Reading substitutions in a nanobody designed against a Lactococcus DUF1125 protein

The starting design is a 126-residue nanobody that sits against its target, a DUF1125 domain-containing protein from Lactococcus, using its three CDR loops and part of its framework. All structures and outcomes here are computed, and none has been measured.

Target: MTVESLLKKLDAGINIILKDTHDRTLINFIYRGHTEMFDSAFLNREVNIFRTNCSGTVIVNLEDTKND

Starting design: EVQLVESGGGLVQPGGSLRLSCAASGFTKYDYDIIHWVRRAPGKGEELVARIRLDTGATYYADSVKGRFTISADISKNTAYLQMNSLRVEDTAVYYCARIAYYYDSSGYPIIGLHWGQGTLVTVSS

Folding the sequences together gives this model.
């Protein structure tokens, strides 16, 4: 699934952390319901796995891009 | 350490004009920026009003403002603008700017930044 597909399934107000394949934080933000704010290269990245922590934060690990 | 400051809001009559500014500050190096204006009317959710990609100049406008609002940017000043013409009562809202950029954090790591301003109130009333 893509980042865009995941975001469209989430409610506004959820804290989201996206991480690269090296577990480095790419972005930590509160999702306000506006997927169109992000560019297509970001939105088209593939989700490897995601989970929630005890605070309700959605933590997403992305798959490698060809440039990673 | 990156800050966005909106300005230019105020009280205006229907049919009037306002120009909003969004000034960015902080130490950053960019591959690209996408700058947005989002508004929240009283009792309503948030609406993306306009967007500009600084690397391509590509713009987007909500149908509710198309033809009346113009987004622009002065990259040398790290400032985006929203020119609002032919204002209507339904344009009354708090207007926020938001910026997505690559930058280096205080530890020197590159990350994607999403930054929101504090908002500027636009009131359109006779």
């Amino acid at each position: 699934m893509t980042v865009e597909s995941l975001l469209k399934k989430l409610d506004a107000g959820i804290n989201i952390i996206l991480k690269d394949t090296h577990d480095r934080t790419l972005i930590n933000f509160i999702y306000r319901g506006h997927t169109e704010m992000f560019d297509s290269a970001f939105l088209n990245r593939e989700v490897n796995i995601f989970r929630t922590n005890c605070s309700g934060t959605v933590i997403v690990n992305l798959e490698d891009t060809k440039n990673d | 350490e990156v800050q966005l400051v909106e300005s230019g809001g105020g009280l205006v009559q229907p049919g009037g004009s306002l120009r909003l500014s969004c000034a960015a500050s902080g130490f950053t190096k960019y591959d690209y920026d996408i700058i947005h204006w989002v508004r929240r009317a009283p009792g309503k959710g948030e609406e993306l009003v306009a967007r500009i990609r600084l690397d391509t100049g590509a713009t987007y406008y909500a149908d509710s403002v198309k033809g009346r609002f113009t987004i622009s940017a002065d990259i040398s000043k790290n400032t985006a603008y929203l020119q609002m013409n032919s204002l209507r009562v339904e344009d009354t809202a708090v207007y926020y700017c938001a910026r997505i950029a690559y930058y280096y954090d205080s530890s020197g790591y590159p990350i994607i930044g999403l930054h929101w301003g504090q908002g500027t109130l636009v009131t359109v009333s006779s």

Numbering is sequential along each chain and follows no antibody scheme. In the binder's CDR3, Ile112 forms a backbone-to-backbone hydrogen bond with target Leu26 and rests against target Ile27 and Phe42. Binder Leu114 meets target Phe29, and binder Ile100 covers target Met37 and Phe38.

In CDR1, Tyr32 and Ile34 meet target Asp39, and His36 hydrogen-bonds to the backbone of target Met37. CDR2's Arg51 reaches the backbone of target Glu36. From the framework, Glu46 pairs with target Arg32 and His34, Leu48 touches target Glu36, and Trp116 lies against target Arg32 and Met37.

Every substitution is made in the template, the best binder so far, which is initially the starting design.

1. Suppose we change arginine 51 to aspartate, alanine 98 to tyrosine and isoleucine 112 to phenylalanine. Arg51 bonds to target Glu36, Ala98 grazes target Met37, and Ile112 contacts target Leu26, Ile27 and Phe42. Would we expect a poorer binder? Prediction: yes, a poorer one. The design has no reliable placement on the target, and the loss cannot be assigned to any one substitution.

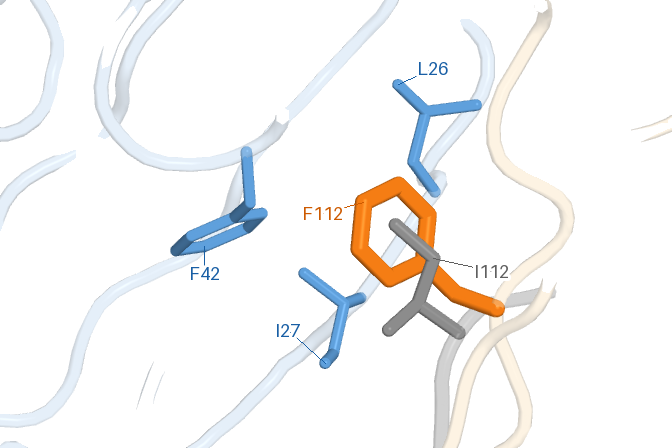
Isoleucine 112 to phenylalanine, with the old side chain gray, the new one orange, and target Leu26, Ile27 and Phe42 blue. Here and below, any dashes link polar atoms that lie close in one sampled model; the discussion ignores those that don't recur across predictions.

2. If we introduce isoleucine 112 to arginine alone, replacing the side chain that lies against target Ile27 and Phe42, should we expect improvement? Prediction: no, expect a steep decline. The new contacts are uncertain, but a long, charged side chain probably suits this nonpolar patch badly.

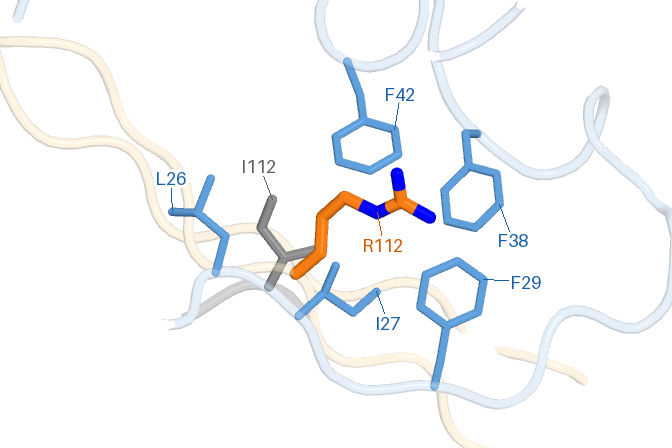
Isoleucine 112 to arginine, overlaid on the template's pose beside target Leu26, Ile27, Phe29, Phe38 and Phe42.

3. Claim: changing alanine 98 to serine, at the edge of target Met37, and isoleucine 112 to leucine, against target Ile27 and Phe42, improves predicted binding. Agree or disagree? Prediction: disagree; it binds worse. No dependable complex emerges. Leucine is also hydrophobic, so shape may matter at 112, although the serine could equally be responsible.

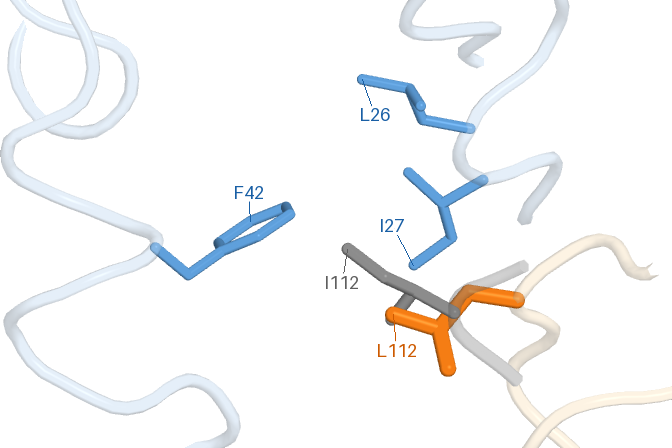
Isoleucine 112 to leucine, with target Leu26, Ile27 and Phe42.

4. Consider tyrosine 32 to histidine with alanine 98 to isoleucine. Tyr32 hydrogen-bonds to target Asp39, while Ala98 only brushes target Met37. Does the pair raise, lower or preserve modelled binding? Prediction: it lowers it. The binder's placement is uncertain. Crowding at 98 is plausible, but neither substitution is isolated.

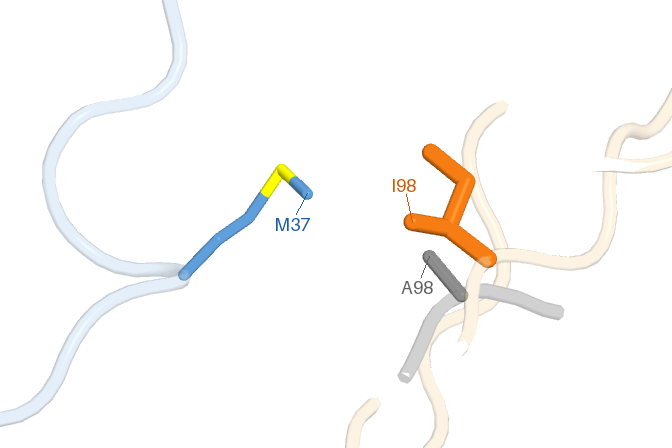
Alanine 98 to isoleucine, with target Met37.

5. Ile100 in CDR3 covers target Met37 and Phe38. How would you summarise the effect of changing isoleucine 100 to asparagine? Prediction: greatly reduced binding. There is no trustworthy pose to inspect, but asparagine's polar amide and different branching probably fit these nonpolar neighbours poorly.

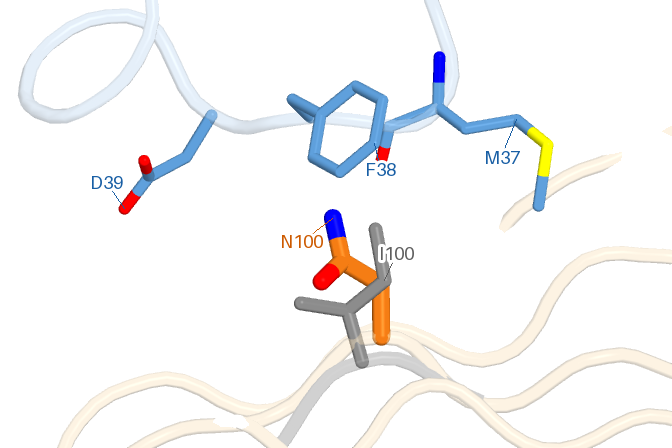
Isoleucine 100 to asparagine, overlaid on the template's pose beside target Met37, Phe38 and Asp39.

6. Suppose we change isoleucine 34 to glutamate, where CDR1 leans on target Asp39. Would we expect a poorer binder? Prediction: yes, a far poorer one. The design finds no convincing pose, and repulsion between the new carboxylate and target Asp39 is a likely cause.

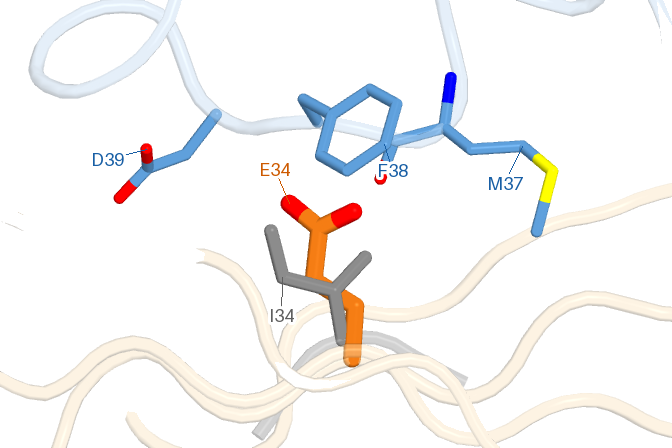
Isoleucine 34 to glutamate, overlaid on the template's pose beside target Met37, Phe38 and Asp39.

7. Take tyrosine 32 to arginine, arginine 51 to phenylalanine and isoleucine 100 to aspartate. The old residues respectively bond to target Asp39, bond to target Glu36, and cover target Met37 and Phe38. Should we expect improvement? Prediction: no, expect a large decline. The contacts cannot be read reliably. Aspartate at 100 is suspect given its resemblance to asparagine, but the other substitutions may contribute.

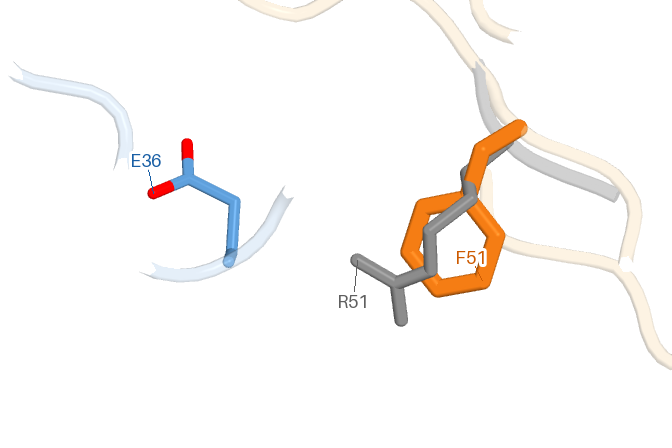
Arginine 51 to phenylalanine, overlaid on the template's pose beside target Glu36.

8. Claim: changing tyrosine 32 to isoleucine, replacing a hydrogen-bond partner of target Asp39, improves predicted binding. Agree or disagree? Prediction: disagree; it is about equal, and the starting design remains the template. Ile32 makes no lasting contact, while binder Leu114 gains one with target Ile27. The tyrosine's bond appears dispensable here.

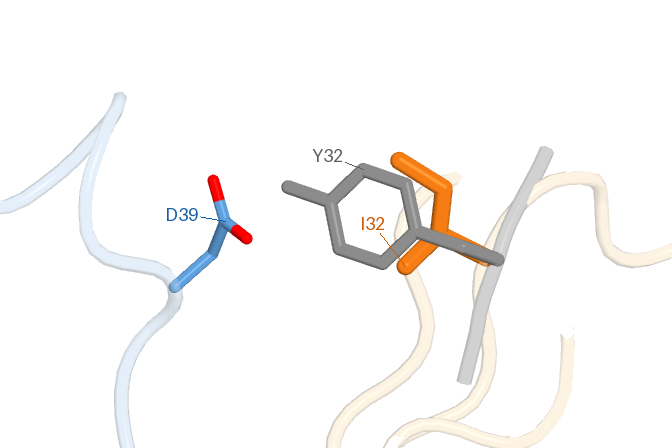
Tyrosine 32 to isoleucine, with target Asp39.

9. Consider isoleucine 111 to arginine, at a CDR3 position that only grazes target Leu26. Does it raise, lower or preserve modelled binding? Prediction: it raises it, and this design becomes the template. Arg111 hydrogen-bonds to the backbone of target Thr25. Its reach probably adds an anchor beside the backbone pairing of binder Ile112.

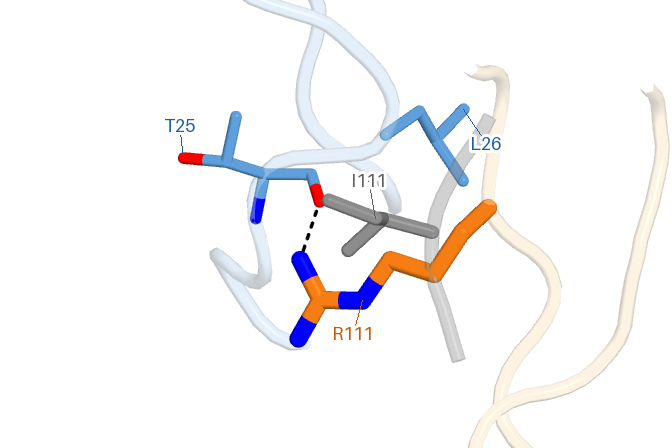
Isoleucine 111 to arginine, with target Thr25 and Leu26.

10. Take aspartate 33 to glutamate, arginine 111 to leucine and isoleucine 112 to valine. Asp33 has no stable target contact, Arg111 bonds to target Thr25, and Ile112 meets target Leu26, Ile27 and Phe42. How would you summarise the effect? Prediction: reduced binding. Glu33 makes no steady contact, Val112 keeps the same partners, and Leu111 trades the hydrogen bond for packing against target Leu26. That lost bond is a plausible cause, though it is not isolated.

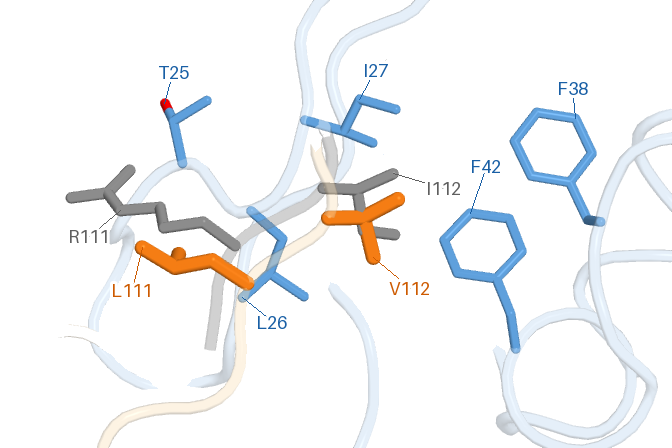
Isoleucine 112 to valine and arginine 111 to leucine, with target Thr25, Leu26, Ile27, Phe38 and Phe42.

11. Suppose we change tyrosine 102 to glycine, tyrosine 109 to arginine and arginine 111 to lysine, all in CDR3. Tyr102 bonds to the backbone of target Asp39, Tyr109 contacts target Asp20, Arg24 and Leu26, and Arg111 bonds to target Thr25. Would we expect a poorer binder? Prediction: yes, a much poorer one. No credible pose remains. Losing the aromatic rings and placing positive charge near target Arg24 could both hurt.

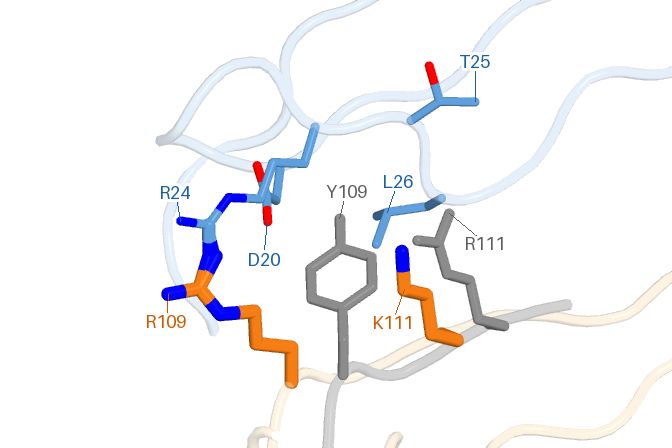
Tyrosine 109 to arginine and arginine 111 to lysine, with target Asp20, Arg24, Thr25 and Leu26.

12. In the current template, Ile34 only skims target Met37 and Asp39. If we introduce isoleucine 34 to leucine, should we expect improvement? Prediction: no, expect no meaningful change, so the template stays. Leu34 settles against target Phe38 and Asp39, and binder Tyr32 also leans on that aspartate, but the added contacts bring no evident benefit.

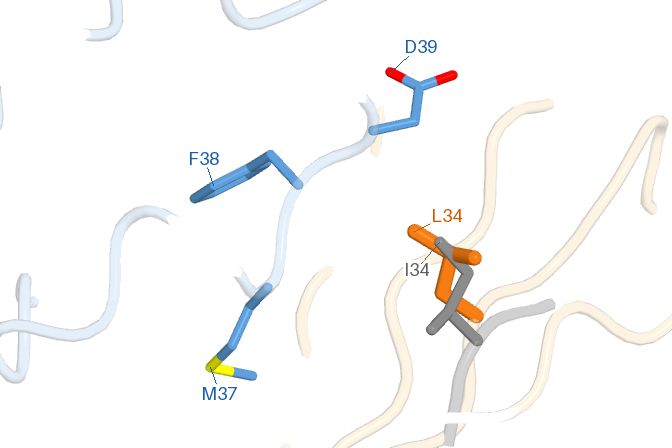
Isoleucine 34 to leucine, with target Met37, Phe38 and Asp39.

13. Claim: changing isoleucine 100 to threonine, over target Met37 and Phe38, improves predicted binding. Agree or disagree? Prediction: agree, it binds better and becomes the template. Thr100 hydrogen-bonds to the backbone of target Met37, and binder Ile112 gains contact with target Phe38. Unlike asparagine, threonine keeps isoleucine's branch next to the backbone, which may hold its small polar group just where a partner is available.

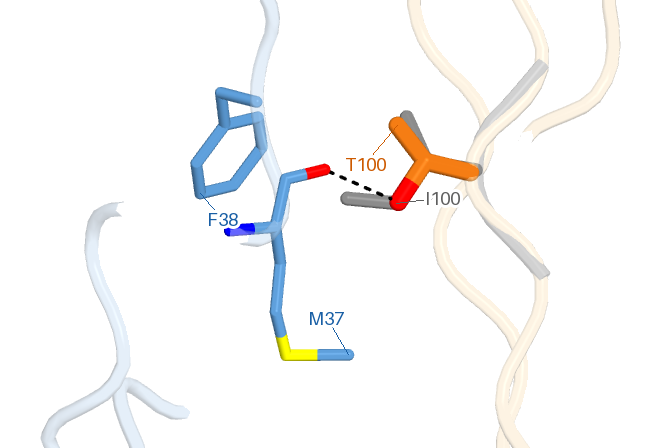
Isoleucine 100 to threonine, with target Met37 and Phe38.

14. Consider aspartate 33 to serine, isoleucine 34 to leucine and alanine 101 to leucine. Ile34 now just brushes target Met37, and the others have no lasting target contact. Does the set raise, lower or preserve modelled binding? Prediction: it raises it, and all three enter the template. Leu34 rests on target Phe38, while Ser33 and Leu101 make no steady contact. Leucine alone is neutral in design 12, so the gain may depend on its companions or on binder Thr100; the contacts do not settle this.

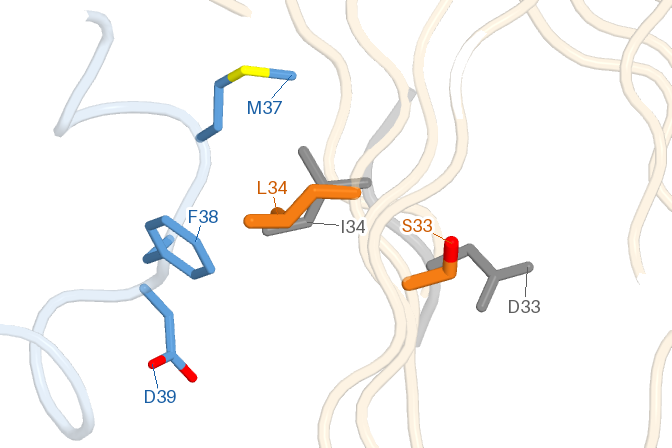
Isoleucine 34 to leucine and aspartate 33 to serine, with target Met37, Phe38 and Asp39.

15. Take arginine 51 to leucine and tyrosine 102 to tryptophan. Arg51 bonds to the backbone of target Glu36, and Tyr102 to both the backbone and side chain of target Asp39. How would you summarise the effect? Prediction: sharply reduced binding. The complex is too uncertain to interpret. Leucine's side chain cannot hydrogen-bond and the bulkier tryptophan lacks a hydroxyl, so either could disrupt these polar contacts.

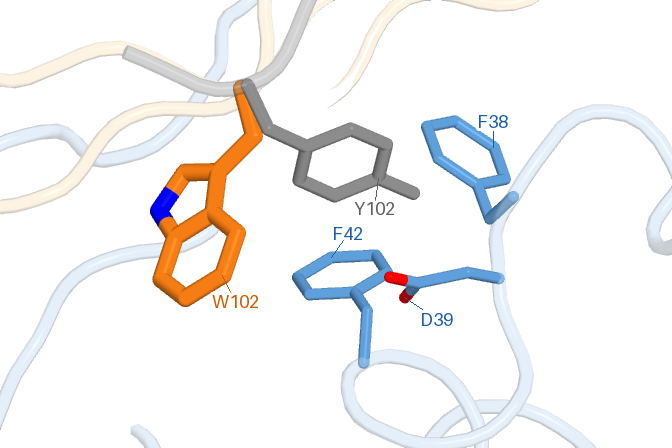
Tyrosine 102 to tryptophan, overlaid on the template's pose beside target Phe38, Asp39 and Phe42.

16. Suppose we change lysine 29 to aspartate and tyrosine 109 to histidine. Lys29 in CDR1 has no stable target contact, while Tyr109 hydrogen-bonds to and lies against target Arg24. Would we expect a poorer binder? Prediction: no, a better one, and both substitutions join the template. His109 keeps those contacts, Asp29 makes none that last, and binder Arg53 gains a salt bridge with target Asp39. The benefit may be indirect, and neither substitution can be credited alone.

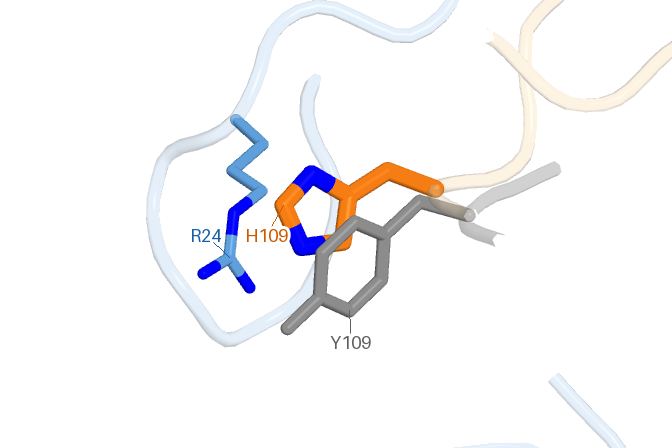
Tyrosine 109 to histidine, with target Arg24.

17. Binder Arg51 and Thr100 bond to the backbones of target Glu36 and Met37, respectively. If we introduce arginine 51 to lysine and threonine 100 to methionine, should we expect improvement? Prediction: no, expect a decline. Lys51 keeps its bond, but Met100 exchanges threonine's for packing against target Met37 and Phe38. Binder Leu48 gains contact with target His34, while binder Leu34 and Leu114 lose target Phe38 and Met37. The longer methionine may displace its neighbours, though the lysine could also matter.

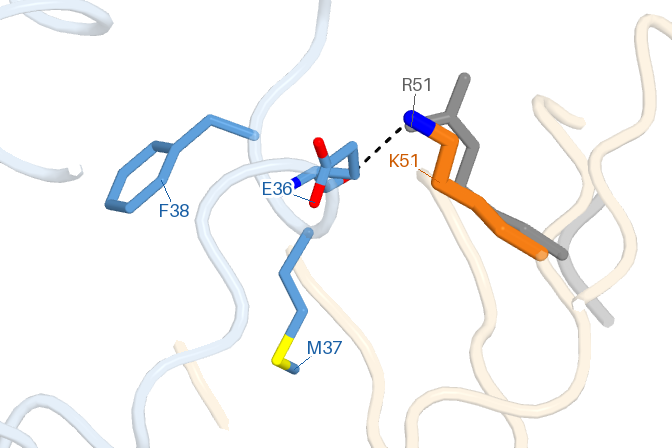
Arginine 51 to lysine, with target Glu36, Met37 and Phe38.

18. Claim: changing leucine 34 to tyrosine, against target Phe38 and Asp39, and histidine 109 to tyrosine, against target Arg24, improves predicted binding. Agree or disagree? Prediction: disagree; it binds worse. Tyr34 hydrogen-bonds to target Asp39 and Tyr109 to target Asp20. However, binder Arg53 and Tyr102 lose their bonds to the side chain of target Asp39, and binder Thr100 loses its bond to target Met37. The larger ring at 34 may disturb this network, but it is not tested alone.

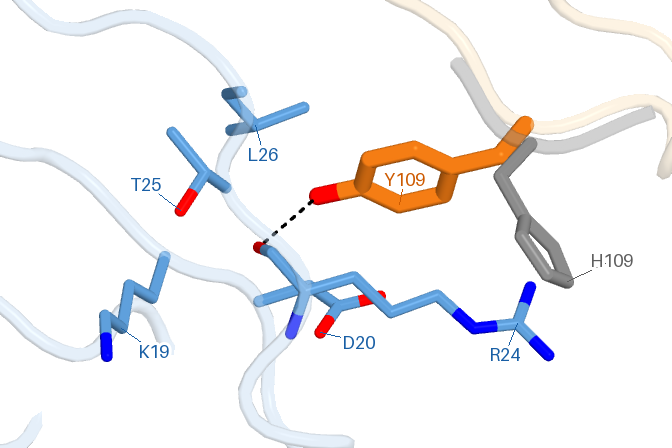
Histidine 109 to tyrosine, with target Lys19, Asp20, Arg24, Thr25 and Leu26.

The best overall is design 16, which has a confidently modelled interface and is predicted to bind far better than the start. It carries Asp29, Ser33, Leu34, Thr100, Leu101, His109 and Arg111.

Final design: EVQLVESGGGLVQPGGSLRLSCAASGFTDYDYSLIHWVRRAPGKGEELVARIRLDTGATYYADSVKGRFTISADISKNTAYLQMNSLRVEDTAVYYCARTLYYYDSSGHPRIGLHWGQGTLVTVSS

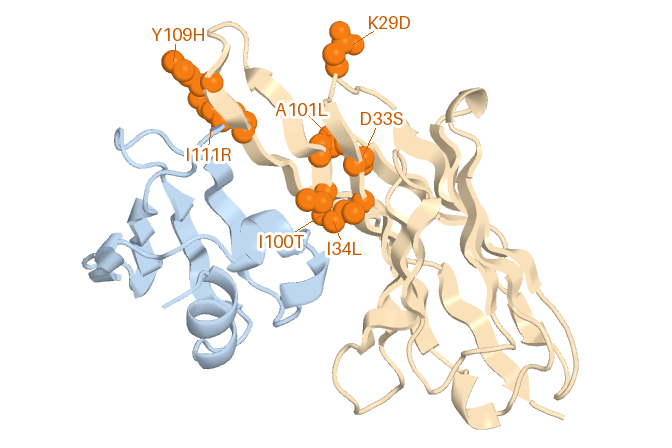
The final complex, with the target pale blue, the binder pale orange, and side chains that differ from the start as orange spheres.

Along target Arg24 to Phe29, the predictions favor arginine at binder position 111 to reach the target backbone, and isoleucine at 112 to cover target Ile27, Phe38 and Phe42. Binder His109 and Leu114 flank this pair.

Around target Glu36 to Asp39, they favor a small, branched hydrogen-bond donor, threonine, at binder position 100, and leucine or isoleucine at 34. Binder Arg51, Arg53 and Tyr102 supply polar contacts there, while Tyr32 appears replaceable. Binder His36, Glu46, Leu48 and Trp116 also line the interface but are never varied.

The predictions most clearly disfavor arginine at binder position 112, glutamate at 34 and asparagine at 100. Replacing binder Arg51, Ala98 or Tyr102 also looks risky, though that evidence comes only from combined substitutions.